The binder covered a patch of thioredoxin, a small redox protein, built around its active-site loop. This patch has an exposed tryptophan and proline at its center, acidic residues on one side, an arginine on another, and a greasy strip beyond. All binding calls here were read from computed structures; nothing was measured at the bench.

Target, thioredoxin: MVLSVNERTFRQEVLESSTPVLVDFWAPWCGLCRIIHPILRGFQSDWSDQVKLVRVNADENLKLATIYRIKSLPTLLFIEDGQVIQRLDGFQGREDLQIALKKLMLSSLPKSA

Starting binder, 94 residues: GKYSEEYEKEIKKFYERMDKKYGNDPTANKIYDEIKRLYIEKGLSPKEIVETAKKLVRERMNLSELAKKQLVGWMAVRLSQEEGVSVEELLDHV

Predicted complex (target, then binder):
Amino acid sequence: MVLSVNERTFRQEVLESSTPVLVDFWAPWCGLCRIIHPILRGFQSDWSDQVKLVRVNADENLKLATIYRIKSLPTLLFIEDGQVIQRLDGFQGREDLQIALKKLMLSSLPKSA
Amino acid sequence: GKYSEEYEKEIKKFYERMDKKYGNDPTANKIYDEIKRLYIEKGLSPKEIVETAKKLVRERMNLSELAKKQLVGWMAVRLSQEEGVSVEELLDHV
């Protein structure tokens, strides 16, 4: 159950969010996007009070994809206080994503540490 | 399942949009027909289908990297509909 965001709702749901937002740029033709989605849902479930996960369909939101220079899918943007803090792309599979998310948790999220 | 149901709806919407854009494009249709013919005659694997489609699109169409993948995705869905190749297996290679 992941919030879908478009060009009309992006400012409110992402840029003006008081919670850091992980933005998943995806498309239906992107098989890897489908494969990683359960991992992203698990990550959100583990960190639900500290990170907001949203999805942007890049096929339907070409202006957003252009603004954020999305050249491959999936691309994840970690946005805090309206600014892109990290860009995660170039994944080849589940393991790469899991490593990247773990690294993100250690460097960017105020974990239960 | 329930999660695959939403994805199937998104694939359908994607295909309809792309078919409006490319369904009458002569170059796109020639590429698709060649891929379909090769699949039927040579029994290409899903990986071989997608790699061939990527090559032909790269050689014959002047598109951005995302647009090339969109077009290959459209061809994969179309081939799946027409010939029964698993759309999931094809899209895994896009």

On the target, Trp29 and Pro28 formed the center, with Asp59 and Glu60 as the acidic side, Arg34 as the basic one, and Leu62, Ile70 and Leu73 in the greasy strip. The binder met them with three helices. From helix 1, Tyr7 hydrogen-bonded to the backbone of Pro28, Lys13 and Arg17 paired with the acids, and Phe14 lay against Pro28 and Trp29. Helix 4 supplied Leu66, Lys69 and Gln70, and helix 5 supplied Leu91 and Asp92. This design was the first baseline.

Round 1 tested the mutation Leu66→Arg, and the calculation ranked it far worse, so the baseline stayed. Leu66, on helix 4, had rested against target Trp29, Lys71 and Ser72. With Arg66 the model no longer placed the interface with confidence. A likely reason is that a positive charge replaced a greasy side chain close to the target's own Lys71.

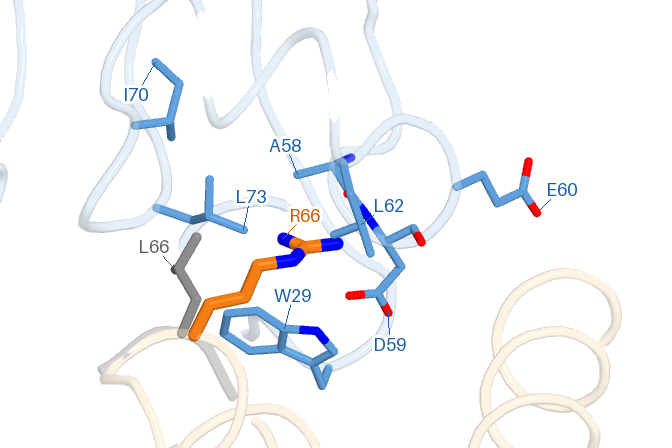
Binder mutation Leu66→Arg, laid onto the earlier pose, with the old side chain in gray, the new one in orange, and target residues including Trp29, Leu62 and Ile70 in blue. Dashes in these pictures mark polar contacts in a single prediction; the description keeps to bonds found in a majority of the models.

Round 2 moved to helix 5 with Leu91→Glu, predicted to be strongly deleterious; the baseline was kept. Leu91 had covered target Trp29, while its backbone hydrogen-bonded with the backbone of Gly31. No trustworthy placement came back for Glu91. Putting a charge where a nonpolar side chain had met tryptophan probably cost the contact.

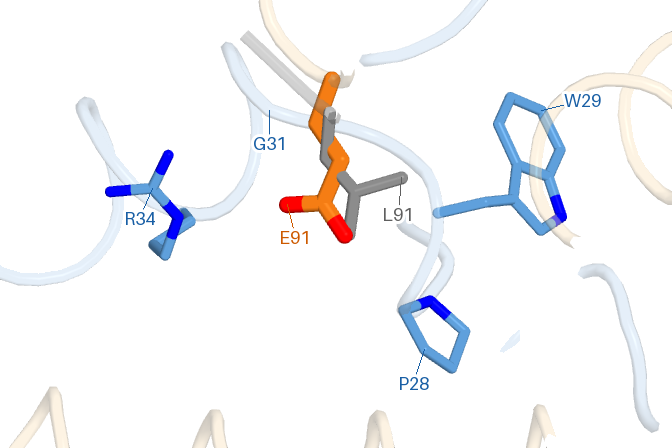
Binder mutation Leu91→Glu, near target residues Pro28, Trp29, Gly31 and Arg34.

Round 3 changed the neighboring residue, Asp92→His, and the result was predicted to be neutral, leaving the baseline in place. Asp92 had formed a salt bridge with target Arg34; His92 made only loose contact with Gly31 and Ile35. Binder Leu66 also lost its contact with Ser72. The contacts do not explain why losing an ion pair cost so little.

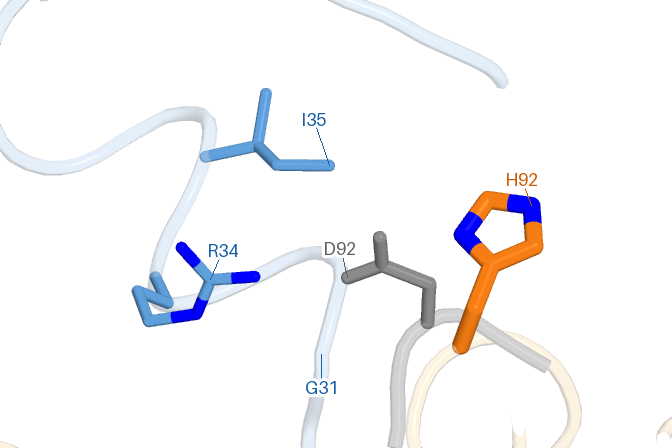
Binder mutation Asp92→His, near target residues Gly31, Arg34 and Ile35.

Round 4 combined Lys13→Arg, Lys69→His and Leu91→Phe. Predicted binding was stronger, and all three mutations entered the baseline. Arg13 kept the salt bridge to target Glu60, and His69 still lay against Trp29. Phe91 kept the backbone hydrogen bond with Gly31 and touched Pro28 as well as Trp29. The broader aromatic surface at 91 may have helped, but the three changes were not separated.

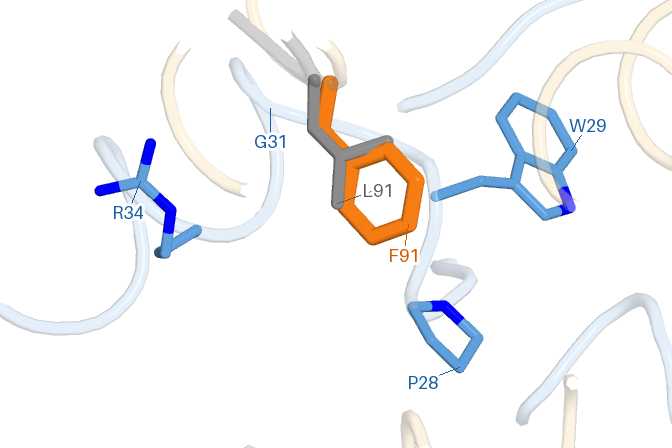
Binder mutation Leu91→Phe, near target residues Pro28, Trp29, Gly31 and Arg34.

Round 5 made one change at the start of helix 1, Tyr7→Glu. It was predicted to be beneficial and became the new baseline. Tyr7 had hydrogen-bonded to the backbone of target Pro28 and leaned on Arg34. Glu7 gave up the proline but formed a salt bridge with Arg34, while binder Glu88 and Asp92 lost their contacts with that arginine. Opposite charges meeting at Arg34 plausibly account for the gain.

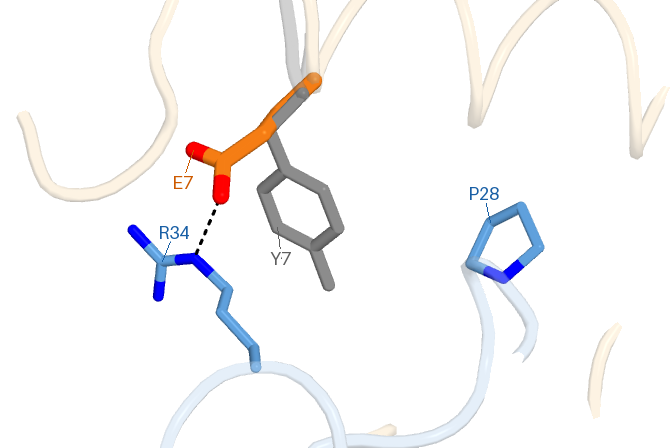
Binder mutation Tyr7→Glu, near target residues Pro28 and Arg34.

Round 6 paired His69→Lys with Phe91→Leu, restoring the starting residues at both positions. The calculation disfavored the pair, and the baseline held. Lys69 still lay against target Trp29, and Leu91 kept its backbone hydrogen bond with Gly31 but lost Pro28. The smaller nonpolar surface at 91 is one possible cause, though the pair leaves the blame shared.

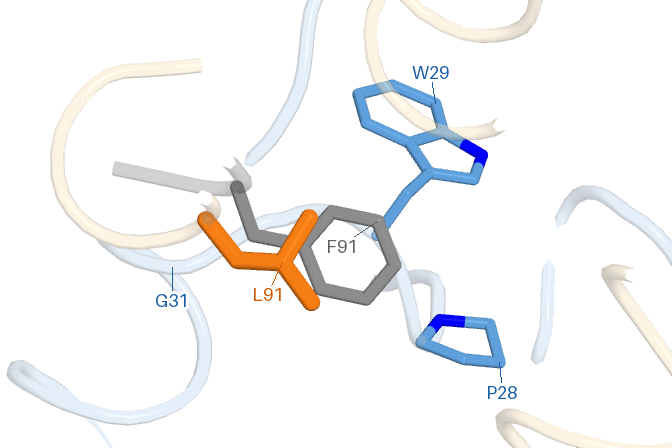
Binder mutation Phe91→Leu, near target residues Pro28, Trp29 and Gly31.

Round 7 placed three mutations on helix 1: Glu7→Asp, Glu10→Arg and Phe14→Leu. Together they ranked far worse and were dropped. In the baseline, Glu7 paired with target Arg34, Glu10 touched Trp26, and Phe14 contacted Pro28, Trp29 and Asp59. None of the three new residues was placed reliably. Losing the aromatic ring at 14 may have mattered, but this round could not single it out.

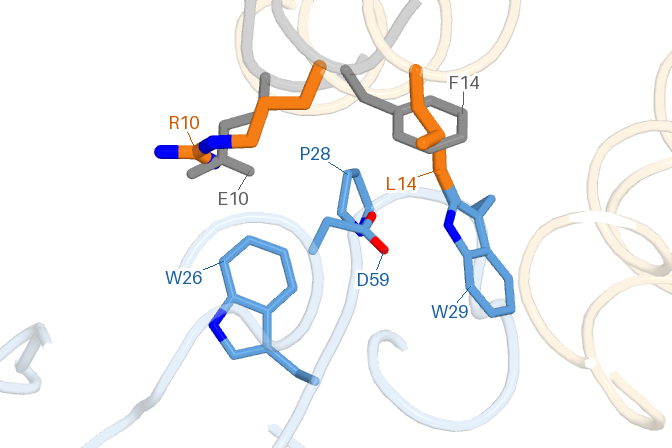
Binder mutations Glu10→Arg and Phe14→Leu, near target residues Trp26, Pro28, Trp29 and Asp59.

Round 8 joined Ile11→Val to Leu66→Gln, and predicted binding was weaker; the baseline did not change. Position 11 sat only loosely near target Pro28 before and after. Leu66 had rested on Trp29 and Leu73, whereas Gln66 made just slight contact with Ala58, Asp59 and Leu62. Gln70 also lost Trp29. A polar side chain probably suited the greasy strip poorly, although Ile11→Val was not ruled out.

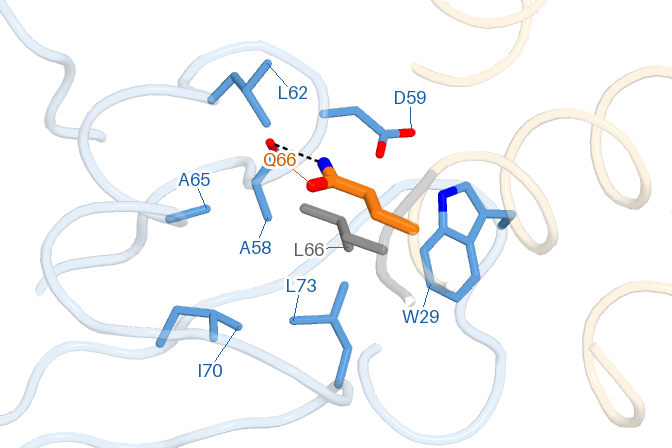
Binder mutation Leu66→Gln, near target residues Trp29, Leu62, Ile70 and Leu73.

Round 9 tried Glu7→Asp with Phe91→Ile. The pair was predicted to be neutral, so the baseline remained. Asp7 preserved the salt bridge with target Arg34. Ile91 still touched Trp29 but lost Pro28 and the backbone hydrogen bond with Gly31. Elsewhere, Glu10 gained a hydrogen bond to Asn57, and His69 reached Cys30. These gains may have offset the losses, including those of Phe14 against Pro28 and Asp59.

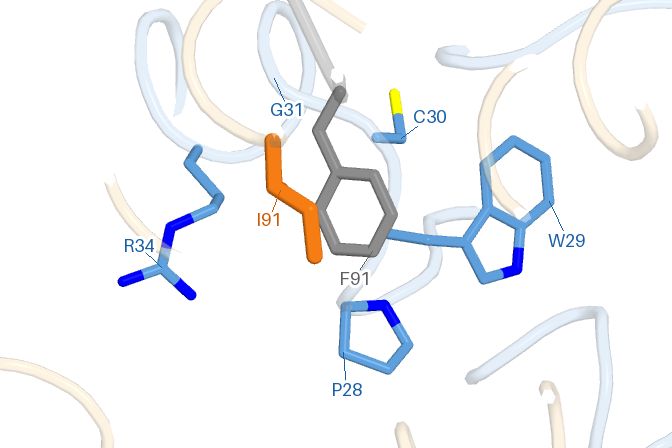
Binder mutation Phe91→Ile, near target residues Pro28, Trp29, Cys30, Gly31 and Arg34.

Round 10 replaced two aromatics at once, Phe14→Leu and Phe91→Leu, and was predicted to be severely deleterious. The baseline stood. Both phenylalanines had covered target Pro28 and Trp29, and neither leucine was placed with confidence. The simplest inference is that too much aromatic surface was lost around Trp29, with the share of each position unresolved.

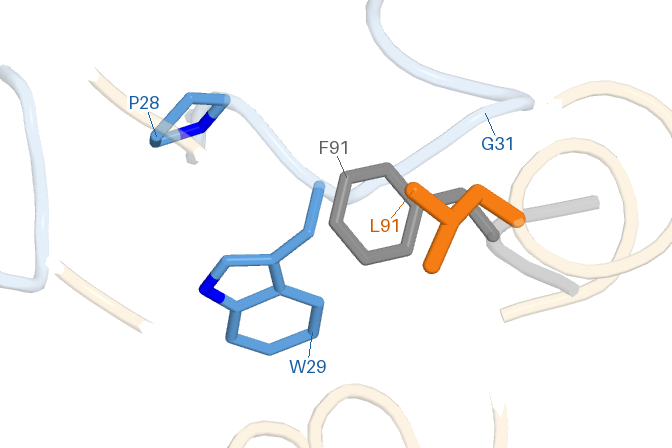
Binder mutation Phe91→Leu, near target residues Pro28, Trp29 and Gly31.

Round 11 carried Tyr15→Lys and Asp92→Asn; it ranked better, and both mutations joined the baseline. Position 15, on helix 1, had no lasting contact with the target in either version. Asp92 had only grazed Gly31, and Asn92 did little more, brushing Gly31 and Ile35. The contacts offer no clear reason for the improvement.

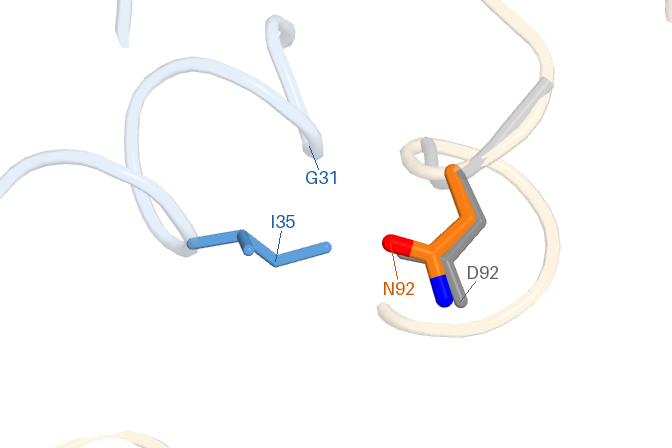
Binder mutation Asp92→Asn, near target residues Gly31 and Ile35.

Round 12 altered the first residue of the chain, Gly1→Asn, with a predicted effect close to nil. The baseline was retained. Both residues sat in a loop at the margin, in faint contact with target Arg34, so a small effect is unsurprising.

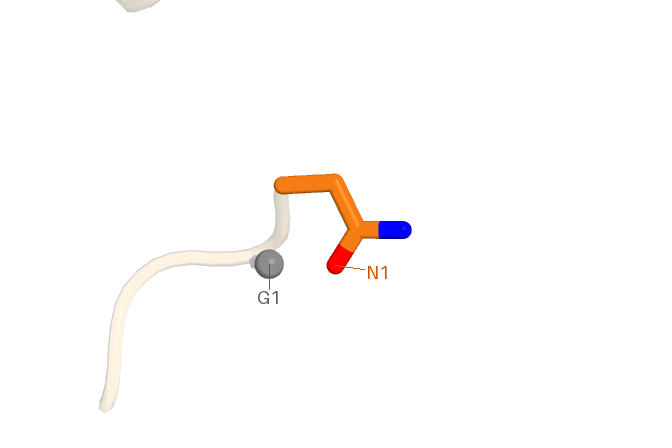
Binder mutation Gly1→Asn, with no target residue close enough to be drawn.

Round 13 combined Gln70→His with Val94→Ile and was predicted to be deleterious, so the baseline went on unchanged. Gln70 had touched target Trp29 and Asp59 and hydrogen-bonded to Asp59. His70 kept the touch but not the hydrogen bond. Ile94 lay against Trp29 just as Val94 had. The missing hydrogen bond is the clearest suspect, though not an isolated one.

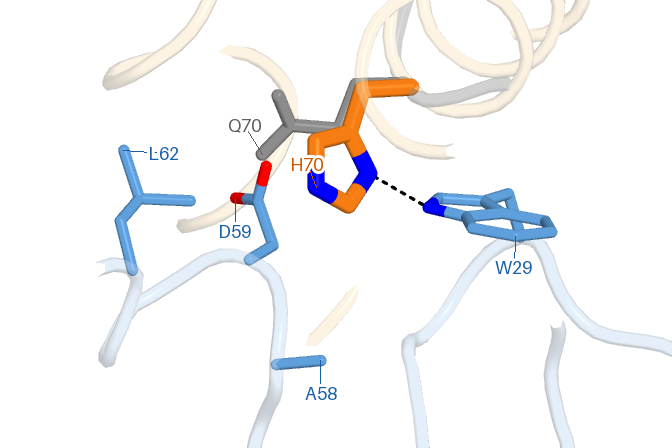
Binder mutation Gln70→His, near target residues Trp29, Ala58, Asp59 and Leu62.

Round 14 introduced Glu10→Asp and Ala67→Glu. The calculation favored the pair, which became the baseline. Asp10 kept target Trp26 and added Pro28; Glu67 came loosely near Leu62. Around them, Leu66 gave up Trp29 for Ile70 and Lys71, while Arg17 lost its salt bridge with Glu60 and gained a hydrogen bond to the backbone of Asp59. The fuller contact of Leu66 with the greasy strip may have contributed, but neither mutation can claim the credit.

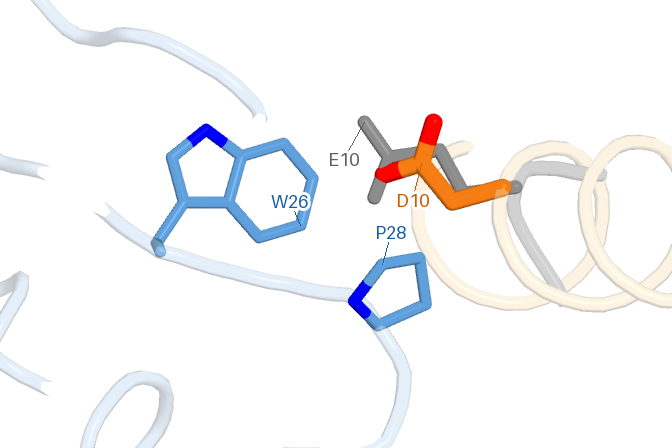
Binder mutation Glu10→Asp, near target residues Trp26 and Pro28.

Round 15 grouped Met18→Phe, Leu66→Asn and Gln70→Leu, and the set ranked far worse, leaving the baseline as it was. Met18 had only grazed target Asp59. Leu66 had spanned Leu62 and Ile70 through Leu73, and Gln70 had hydrogen-bonded to Asp59 and its backbone. The model gave no dependable position for any replacement. Polarity was probably mismatched at both 66 and 70, but the effects were not separated.

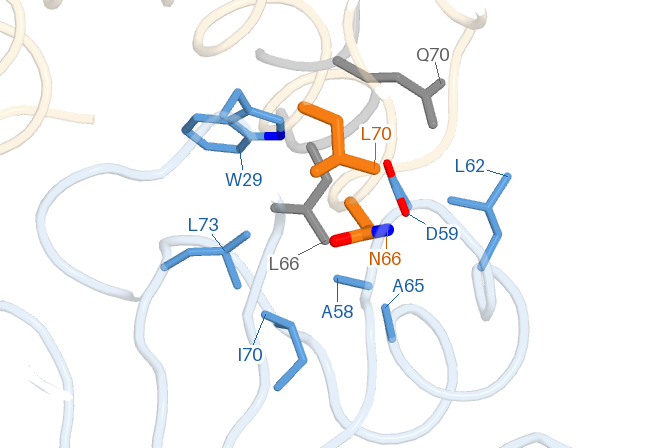
Binder mutations Leu66→Asn and Gln70→Leu, near target residues Trp29, Asp59, Leu62, Ile70 and Leu73.

Round 16 tested Lys2→Trp with Val94→Thr; predicted binding was weaker, and the baseline was kept. The backbone of residue 2 hydrogen-bonded to target Arg34 with either side chain. At 94, contact with Trp29 gave way to a hydrogen bond from threonine to that residue's backbone. Less nonpolar contact with the tryptophan may have hurt, though Lys2→Trp could also be responsible.

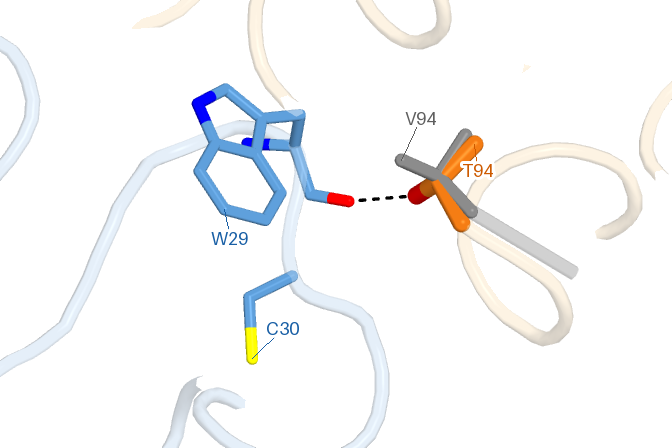
Binder mutation Val94→Thr, near target residues Trp29 and Cys30.

Round 17 returned to helix 4 with Leu66→Ile alone, predicted to be neutral; the baseline stayed put. Ile66 held on to target Leu62, Ile70 and Leu73 but lost Lys71 and Ser72, while Gln70 gained Trp29. One nonpolar side chain replacing another of the same size likely explains the small effect.

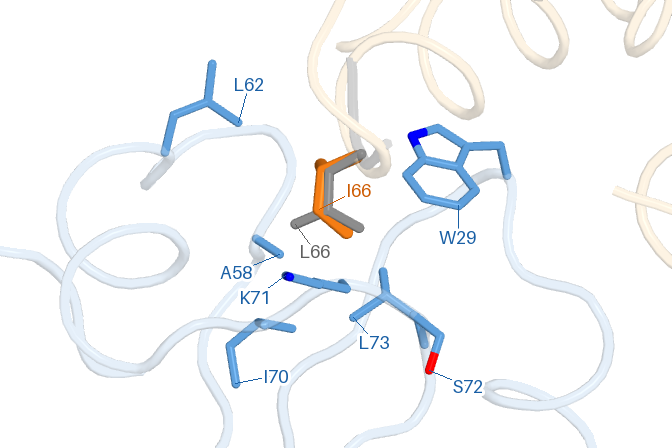
Binder mutation Leu66→Ile, near target residues Trp29, Leu62, Ile70, Lys71, Ser72 and Leu73.

Round 18 bundled Lys2→Gly, Lys68→Leu and His69→Lys, and the result was about level with the baseline, which was not replaced. Residue 2 kept its backbone hydrogen bond to target Arg34, position 68 had no steady contact either way, and Lys69 lay against Trp29 as His69 had. With these contacts preserved, a neutral prediction is reasonable.

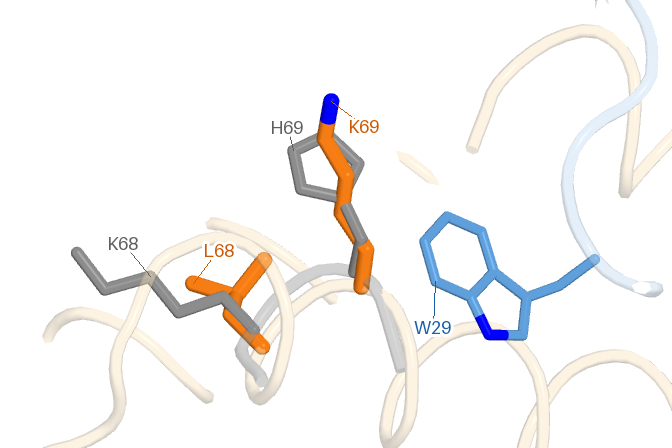
Binder mutations His69→Lys and Lys68→Leu, near target residue Trp29.

The best design overall was the one set in round 14, and the calculation ranked it far better than the start. It carried Tyr7→Glu, Glu10→Asp, Lys13→Arg, Tyr15→Lys, Ala67→Glu, Lys69→His, Leu91→Phe and Asp92→Asn.

Final binder: GKYSEEEEKDIKRFKERMDKKYGNDPTANKIYDEIKRLYIEKGLSPKEIVETAKKLVRERMNLSELEKHQLVGWMAVRLSQEEGVSVEELFNHV

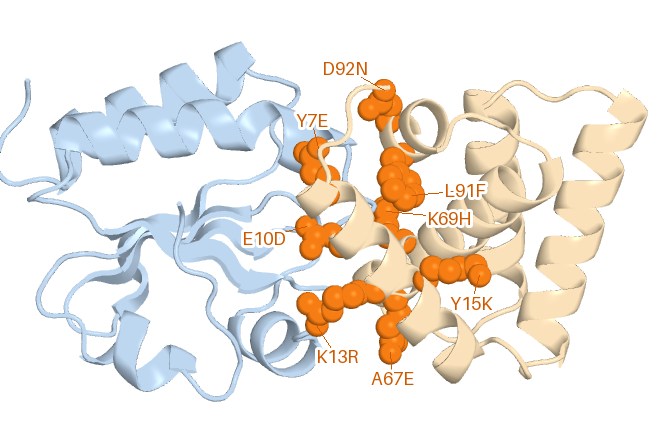
The whole final complex, with the target in pale blue, the binder in pale orange, and the side chains that differ from the start as orange spheres.

For this face of thioredoxin, the predictions favored a nonpolar center ringed by matched charges. Around target Trp29 and Pro28, they favored phenylalanine at binder positions 14 and 91. Leucine at 14 appeared only in groups that fared far worse. At 91, glutamate alone was strongly disfavored and leucine appeared only in losing pairs, yet isoleucine was tolerated alongside Glu7→Asp.

Position 66 called for leucine or isoleucine against Leu62, Ile70 and Leu73. Arginine there was strongly disfavored on its own, and glutamine and asparagine fell in losing combinations. Arg34 was best met by an acid at position 7, and the acidic Asp59 and Glu60 by positive side chains at 13 and 17, although 17 was never varied and 13 never tested alone. Gln70, which hydrogen-bonded to Asp59, was worth keeping, since both groups that replaced it lost ground.

Valine at 94 also looked worth keeping, with the same caution about paired mutations. Position 69 seemed to accept histidine or lysine, and position 1 tolerated change. The main things to avoid were charged or polar side chains at 66, a negative charge at 91, and the loss of both aromatics over Trp29.